A helical surface crowded with charged side chains poses a difficult problem in recognition. Water already solvates its lysines, arginines and carboxylates well, so a binder must repay the cost of displacing that water while also fitting the nonpolar atoms between them. The site considered here, on a bacterial DUF2780 domain-containing protein, was of this kind, and the binder was a nanobody of 115 residues.

Target sequence: MSSFDIKEKTLDLIELLIKKLGINHQQAMGGAGLILQVAKDKLDGSDFSELAKHISGLDDILAAAPKSGGLMGSLGGLASGLGGGGDKIAMMTKLAGGFSKLDLGTDMIMKFFPVIETYFRKKGDDALDSVLNKITNKFG

Starting nanobody: QVQLVESGGGLVQAGGSLRLSCAASGFTSSKPIDYWYRQAPGKEREWVAAIAASIGFTEYADSVKGRFTISRDNAKNTVYLQMNSLKPEDTAVYYCYVSVGGTYWGQGTQVTVSA

Predicted structure:
């Protein structure tokens, strides 16, 4: 496999993020990795597998996510204990901490979501659209 | 109750232009992601364009890039699709689709492009 093939495998999602958000490769990989790790943690295995079908280099992207730990991990635990809204708070706290490690403001979290959603929806797959609808309902 | 109403479809000769509108009501989120899809006879529905106006984001299918422009008027809660340089291949029912804490479809508007 040539370097040209590696570029093609990561360009679908990562290239879109770089192009639309004006960020560098490490920021795109790490931010996408954080969001996809949250999706992996929150979705059924079959639902996450539908997303995974469309992501070249998924393991590398997930590995690029900044590691949670220390205070941010502890705050995530506390937020999870606050009841029905705690899952959303814990999720946003983890994303904010990870994005900060990538030198990205928390406003960038909101910019990543539309780019990633659009990436998947333009694939035109009904099963994929159903998974995206579940994600939208969980965050809403 | 979210309601989406498309308008602006019709019959046009190749090379012509149409502007589609999708007026939305009944949602309270300030950050929708609006999409246009289309479905030609005998074909699967395909994505055409997306806008997340709150962050200045737009994206287009390769087949329409440079010819179609998606935009949104937040005050009117209405998304538009300006379609220029229309081709017979653009003939389809066009649907608006909104992601806003749930997902919603319009009823569709017919666009027919004659050779």
């Amino acid at each position: 496999m040539s370097s040209f093939d590696i570029k093609e495998k990561t360009l679908d999602l990562i290239e879109l993020l770089i192009k639309k958000l004006g960020i560098n490769h490490q920021q795109a990989m790490g931010g996408a990795g954080l969001i996809l790790q949250v999706a992996k943690d929150k979705l059924d295995g079959s639902d996450f597998s539908e997303l995974a079908k469309h992501i070249s280099g998924l393991d590398d992207i997930l590995a690029a996510a900044p590691k949670s730990g220390g205070l941010m991990g502890s705050l995530g635990g506390l937020a999870s204990g606050l009841g029905g809204g705690g899952d959303k708070i814990a999720m946003m706290t983890k994303l904010a901490g990870g994005f900060s490690k990538l030198d990205l403001g928390t406003d960038m979290i909101m910019k990543f979501f539309p780019v990633i959603e659009t990436y998947f929806r333009k694939k035109g797959d009904d099963a994929l659209d159903s998974v995206l609808n579940k994600i939208t309902n969980k965050f809403g | 109750q979210v309601q989406l109403v498309e308008s602006g479809g019709g019959l046009v000769q190749a090379g012509g232009s149409l502007r589609l509108s999708c007026a939305a009501s009944g949602f309270t989120s300030s950050k929708p992601i609006d999409y246009w899809y289309r479905q030609a006879p005998g074909k699967e529905r395909e994505w055409v364009a997306a806008i997340a106006a709150s962050i200045g984001f737009t994206e287009y299918a390769d087949s329409v890039k440079g010819r179609f422009t998606i935009s949104r008027d937040n005050a009117k809660n209405t998304v538009y699709l300006q379609m220029n340089s229309l081709k017979p291949e653009d003939t389809a029912v066009y649907y608006c689709y909104v992601s806003v804490g749930g997902t919603y479809w319009g009823q569709g508007t017919q666009v027919t492009v004659s050779a």

All structures were computed rather than measured, and every change in binding reflects a model's assessment of the predicted interface. Residues are numbered sequentially along each chain, without an antibody numbering scheme. Each mutant carried a substitution in the nanobody and was compared with the parent, meaning the best design up to that point.

## Mutant 1: Ser99 in CDR3

The substitution p.Ser99Gln lengthened a small polar side chain that was hydrogen-bonded to the target's Glu117. For binding to the target, it was predicted to be very harmful, and the parent was retained. The mutant could not be placed reliably, so its contacts were unknown. Glutamine can also donate a hydrogen bond, but its amide may have reached too far for a partner that suited serine.

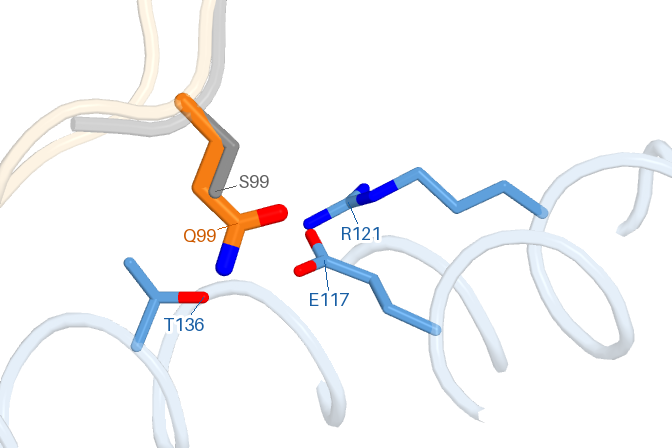
The substitution p.Ser99Gln is laid onto the parent's pose near target Glu117, Arg121 and Thr136, with the old side chain gray, the new one orange and target residues blue. Here and below, any dashes link polar atoms that lie close in one sampled model; the text counts only contacts that most of the models share.

## Mutant 2: Phe57 in CDR2

In p.Phe57Trp, a larger ring system replaced a phenyl group that lay against the target's Lys20, Pro114, Val115 and Thr118. With this change, the nanobody was expected to bind much worse, and the parent stood. No dependable pose emerged. The indole may have been too broad for a largely nonpolar patch already covered by phenylalanine.

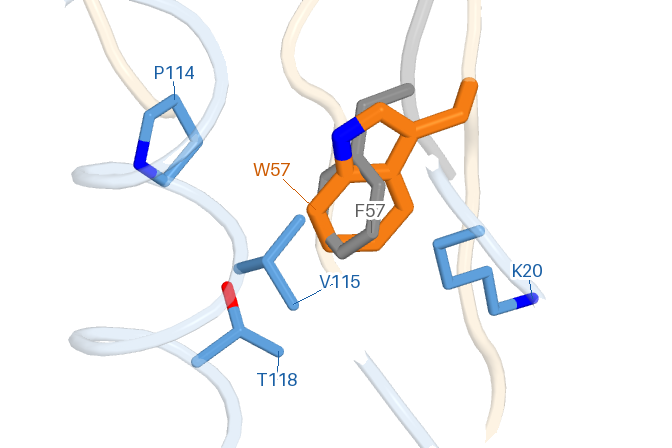
The substitution p.Phe57Trp is shown with target Lys20, Pro114, Val115 and Thr118.

## Mutant 3: Lys31 in CDR1

The substitution p.Lys31Arg preserved the positive charge of a residue that only grazed the target's Met110. Per the model, it probably lowered affinity, although this result was uncertain, and Lys31 was kept. The mutant's placement was unreliable, and so marginal an original contact offered no explanation.

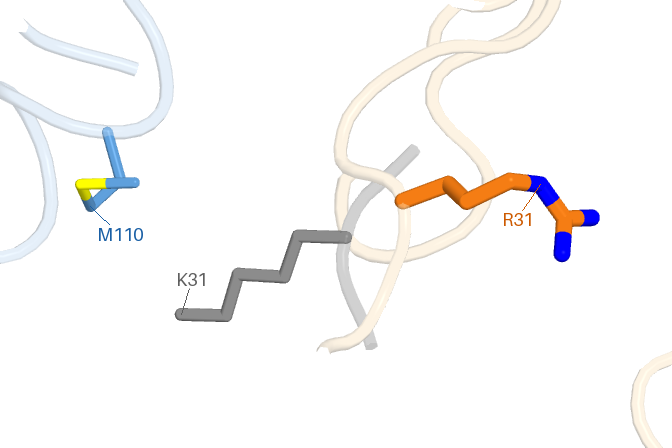
The substitution p.Lys31Arg is shown beside target Met110.

## Mutant 4: Thr103 in CDR3

The nanobody's Thr103 both rested against the target's Asn133 and formed a hydrogen bond with it; p.Thr103Ser removed its methyl group. After this substitution, the nanobody was predicted to bind more loosely, so the parent remained. The complex was not modelled with confidence. Since the hydroxyl survived, the methyl group may have mattered, either as contact surface or by orienting that hydroxyl.

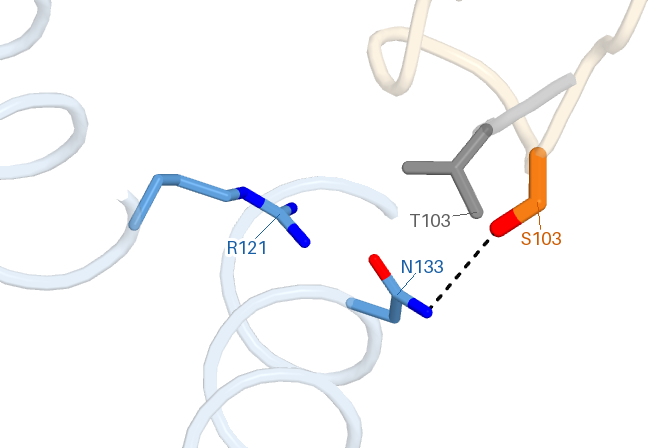
The substitution p.Thr103Ser is shown with target Arg121 and Asn133.

## Mutant 5: Phe57 in CDR2

With p.Phe57Ile, a branched aliphatic group replaced the ring that met target Lys20, Pro114, Val115 and Thr118. The modelled effect on binding was severely harmful, and the substitution was discarded. No trustworthy arrangement of the two proteins was found. Taken with the tryptophan result, this suggested that hydrophobicity alone was insufficient and that the patch selected for size and shape.

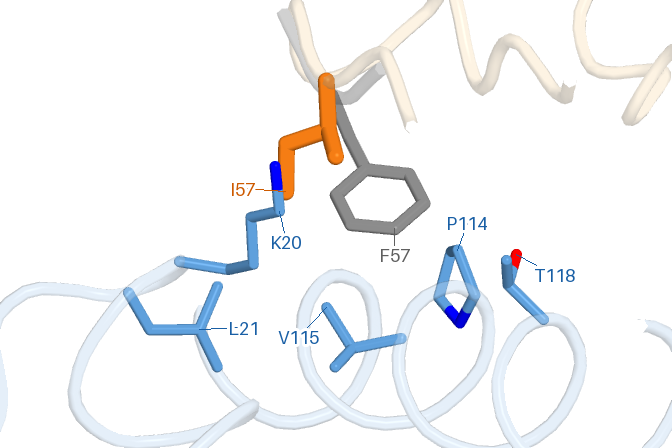
The substitution p.Phe57Ile is shown among target Lys20, Leu21, Pro114, Val115 and Thr118.

## Mutant 6: Thr103 in CDR3

The substitution p.Thr103Ile kept the branching of threonine but removed the hydroxyl that bonded to target Asn133. The resulting nanobody was expected to bind worse, and Thr103 stayed. Its pose was too uncertain to interpret. Serine had offered the hydroxyl without the branch and isoleucine the branch without the hydroxyl, so the position plausibly needed both.

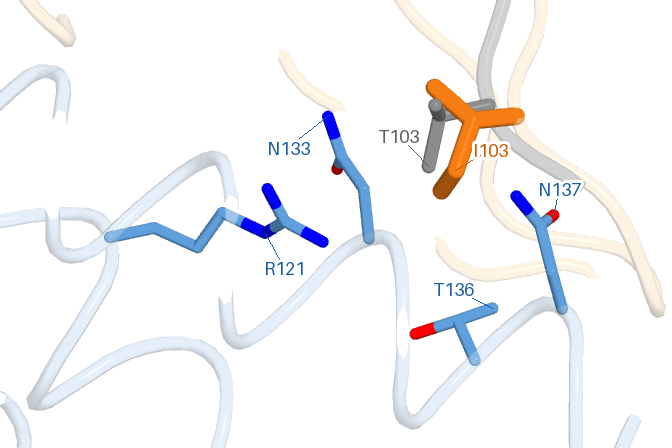
The substitution p.Thr103Ile is shown with target Arg121, Asn133, Thr136 and Asn137.

## Mutant 7: Glu59 in CDR2

In p.Glu59Leu, a hydrocarbon side chain replaced a carboxylate that formed salt bridges with the target's Lys20 and Lys122. Per the model, this greatly boosted affinity, and the mutant became the parent.

Leu59 lay against target Leu16 and Lys122. Elsewhere, the backbone of nanobody Gly101 gained a hydrogen bond to target Thr136, while nanobody Tyr35 lost its bond to target Glu117 and Thr103 lost its close packing with target Asn133. Salt bridges to exposed, flexible lysines often yield little once desolvation is paid for. Covering Leu16 and the hydrocarbon stem of Lys122 may have been worth more, although the distant changes suggested that the whole interface had also resettled.

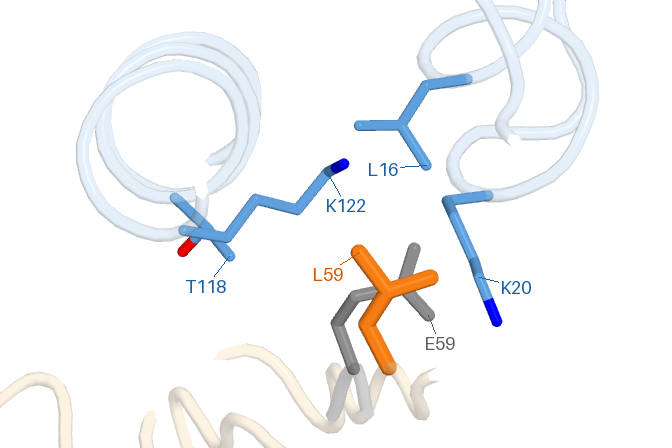
The substitution p.Glu59Leu is shown with target Leu16, Lys20, Thr118 and Lys122.

## Mutant 8: Phe57 in CDR2

In the Leu59 parent, Phe57 contacted target Lys20, Val115 and Thr118, and p.Phe57Leu exchanged its ring for a smaller aliphatic group. The nanobody was then predicted to bind far more loosely, and the parent was kept. No reliable pose was obtained. Leucine branches at the same carbon as phenylalanine, so the loss pointed to the flat face and reach of the ring itself.

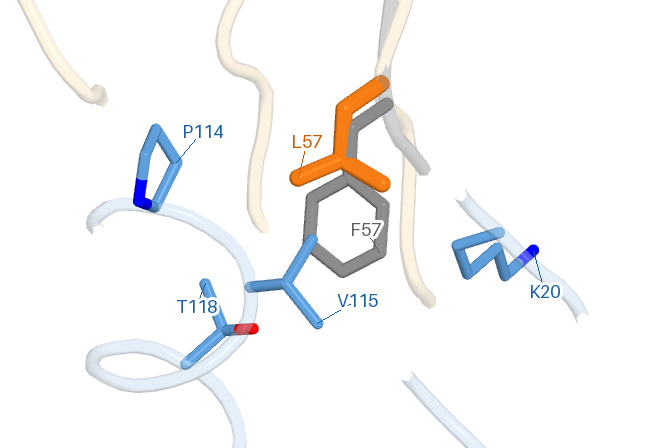
The substitution p.Phe57Leu is shown against target Lys20, Pro114, Val115 and Thr118.

## Mutant 9: Thr103 in CDR3

The substitution p.Thr103Asp put a carboxylate in place of the hydroxyl that still bonded to target Asn133. For binding, it was computed to be very harmful, and it was not carried forward. The model could not settle on a pose. Aspartate lacks both the hydroxyl and the methyl group of threonine, and its charge may additionally have been repelled by the target's Asp129.

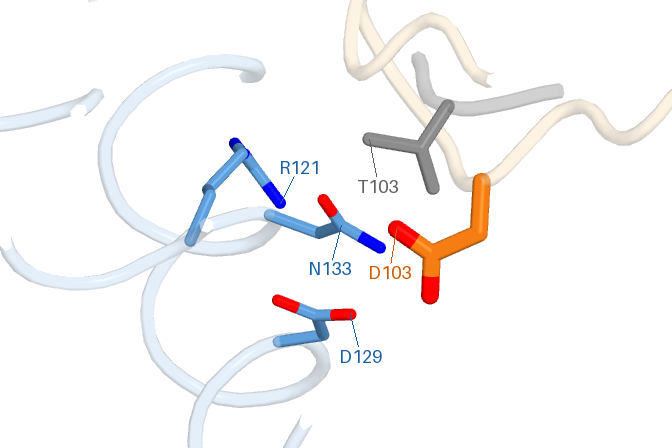
The substitution p.Thr103Asp is laid onto the parent's pose near target Arg121, Asp129 and Asn133.

## Mutant 10: Ser99 in CDR3

With p.Ser99Tyr, the hydroxyl that bonded to target Glu117 was moved to the far end of an aromatic ring. The mutant was expected to bind much worse, leaving the parent unchanged. Its contacts could not be assigned with confidence. As with glutamine, the likely difficulty was a side chain too long for a closely spaced polar contact.

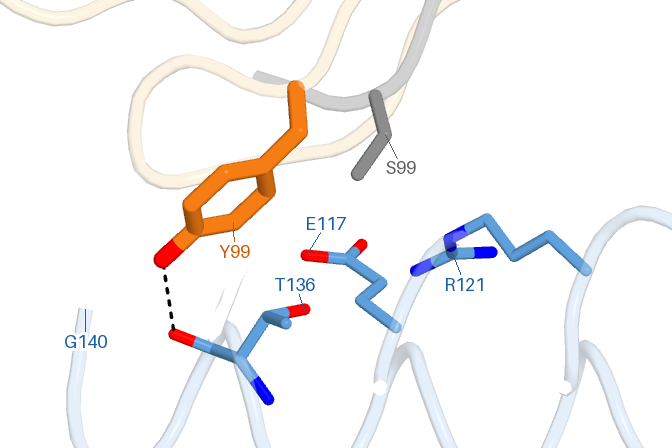
The substitution p.Ser99Tyr is shown with target Glu117, Arg121, Thr136 and Gly140.

## Mutant 11: Tyr97 in CDR3

The parent's Tyr97 rested on target Arg121 and was hydrogen-bonded to both Arg121 and Asp129; p.Tyr97Phe deleted its hydroxyl. According to the model, this strongly raised affinity, and the mutant, which retained Leu59, became the parent.

Phe97 kept the contact with Arg121, and new bonds appeared elsewhere. The nanobody's Tyr35 bonded to target Thr118, its framework Arg45 formed a salt bridge with target Asp129, and its Gly101 made a backbone-to-backbone hydrogen bond with target Asn137. Removing the hydroxyl may have freed Asp129 for a charged partner and allowed a better overall fit, while preserving an aromatic face against the arginine.

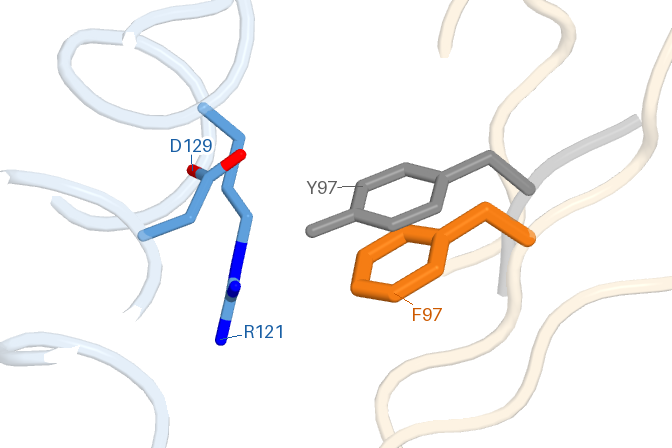
The substitution p.Tyr97Phe is shown with target Arg121 and Asp129.

## Mutant 12: Phe57 in CDR2

The substitution p.Phe57Ile was now made in the parent carrying Leu59 and Phe97, where the ring touched target Lys20, Val115 and Thr118. Afterwards, the nanobody was predicted to bind far more loosely, and Phe57 was retained. Once more the pose was indeterminate. The gains at other positions had apparently not relieved the need for a phenyl ring here.

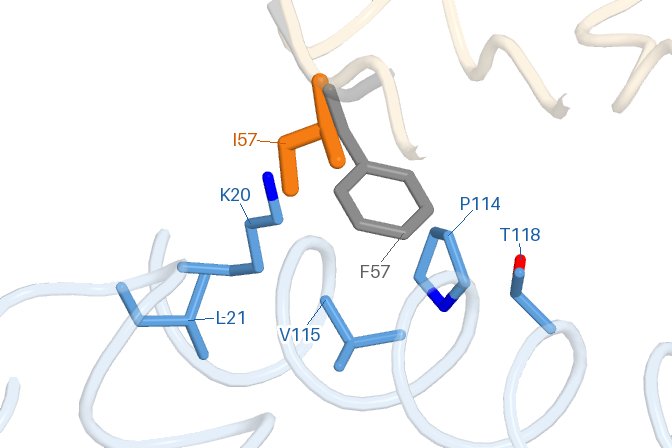
The substitution p.Phe57Ile is shown in this parent with target Lys20, Leu21, Pro114, Val115 and Thr118.

## Mutant 13: Phe97 in CDR3

In p.Phe97Met, a flexible thioether replaced the ring lying against target Arg121. The predicted effect on binding was harmful, and the parent stood. Met97 still contacted Arg121, but the backbone bond between nanobody Gly101 and target Asn137 disappeared. A rigid aromatic face may have suited the arginine better and helped to hold CDR3 in position.

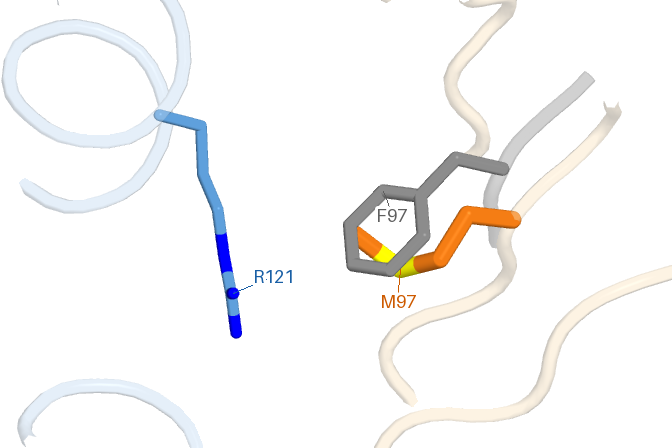
The substitution p.Phe97Met is shown beside target Arg121.

## Mutant 14: Leu59 in CDR2

The substitution p.Leu59Ala shortened to a methyl group the side chain that, in this parent, lay against target Leu16. So altered, the nanobody was expected to bind much worse, and Leu59 was kept. No credible pose resulted. Alanine was probably too short to reach Leu16, which suggested that leucine supplied useful contact beyond simply removing the original charge.

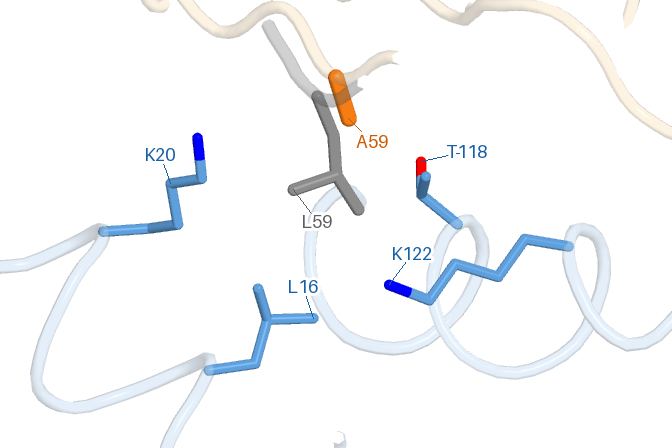
The substitution p.Leu59Ala is shown with target Leu16, Lys20, Thr118 and Lys122.

## Mutant 15: Leu59 in CDR2

With p.Leu59Asn, a polar group of similar shape replaced the leucine touching target Leu16. Per the model, affinity fell sharply, and the substitution was rejected.

Asn59 made only glancing contact with target Leu16 and Lys122. The nanobody's Tyr35 switched its hydrogen bond from target Thr118 to Glu117, its Tyr37 lost a bond to the backbone of target Arg121, and its Arg45 lost a salt bridge with target Asp126. An amide was probably a poor partner for the hydrocarbon of Leu16, and the weakened contact may have let the framework shift.

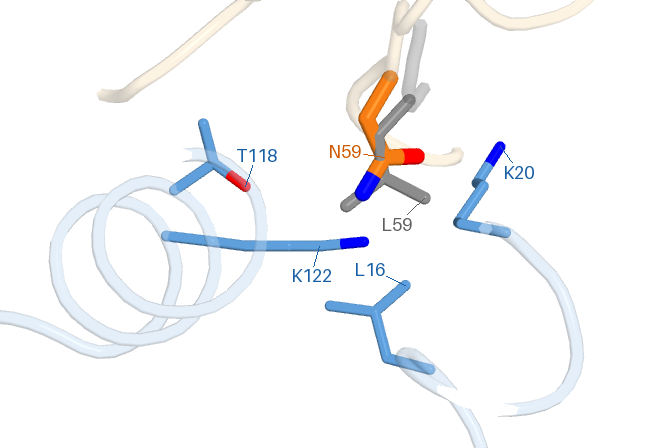
The substitution p.Leu59Asn is shown with target Leu16, Lys20, Thr118 and Lys122.

## Mutant 16: Leu59 in CDR2

The substitution p.Leu59Glu replaced the leucine against target Leu16 with the starting residue, this time alongside Phe97. The nanobody was predicted to bind far more loosely, and the parent was retained. Glu59 merely brushed target Leu16, Lys20, Thr118 and Lys122, without recovering its original salt bridges. The reversal supported the inference that this position favored nonpolar contact despite the neighboring lysines.

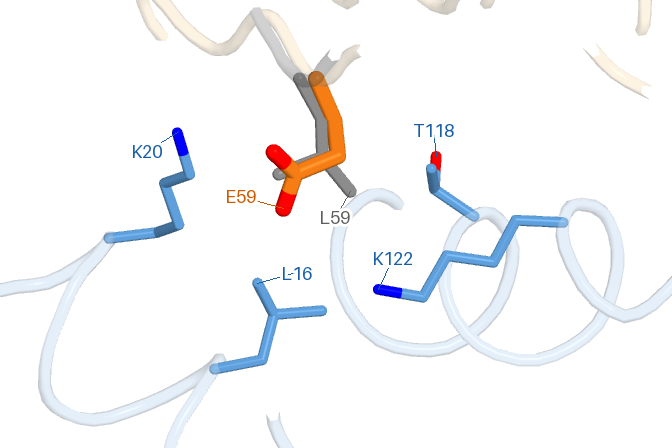
The substitution p.Leu59Glu is shown with target Leu16, Lys20, Thr118 and Lys122.

## What the target asked of a binder

The best design was p.Glu59Leu + p.Tyr97Phe. It was predicted to bind far better than the starting nanobody, and its interface was modelled with confidence.

Final nanobody: QVQLVESGGGLVQAGGSLRLSCAASGFTSSKPIDYWYRQAPGKEREWVAAIAASIGFTLYADSVKGRFTISRDNAKNTVYLQMNSLKPEDTAVYYCFVSVGGTYWGQGTQVTVSA

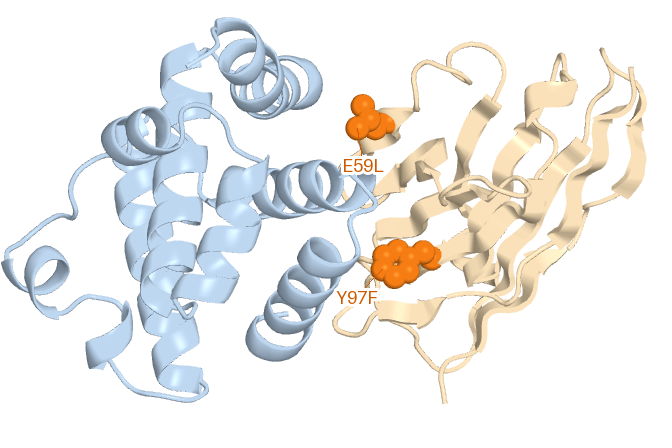
The whole final complex is shown with the target pale blue, the nanobody pale orange and the side chains that differ from the start as orange spheres.

The predictions favored closely fitted nonpolar side chains at three nanobody positions. Position 57 needed phenylalanine against target Lys20, Val115 and Thr118, with neither a larger ring nor an aliphatic group serving in its place. Position 59 preferred leucine against target Leu16 to alanine, asparagine or glutamate. Position 97 preferred phenylalanine against target Arg121 to tyrosine or methionine.

In CDR3, the predictions also favored small hydroxyl-bearing residues: Ser99 for target Glu117 and Thr103 for target Asn133. Further contacts came from the nanobody's Ile33, Tyr35, Tyr37, Arg45, Trp47, Ile55, Thr58 and Gly101, but these were never varied, so their individual worth remained unknown.

The changes to avoid were added length at position 99, loss of threonine's hydroxyl or methyl group at 103, polarity or truncation at 59 and, less certainly, arginine at 31. On this highly charged surface, the model did not reward every available salt bridge or hydrogen bond, and both predicted gains came from exchanging such a bond for a well-fitted nonpolar side chain.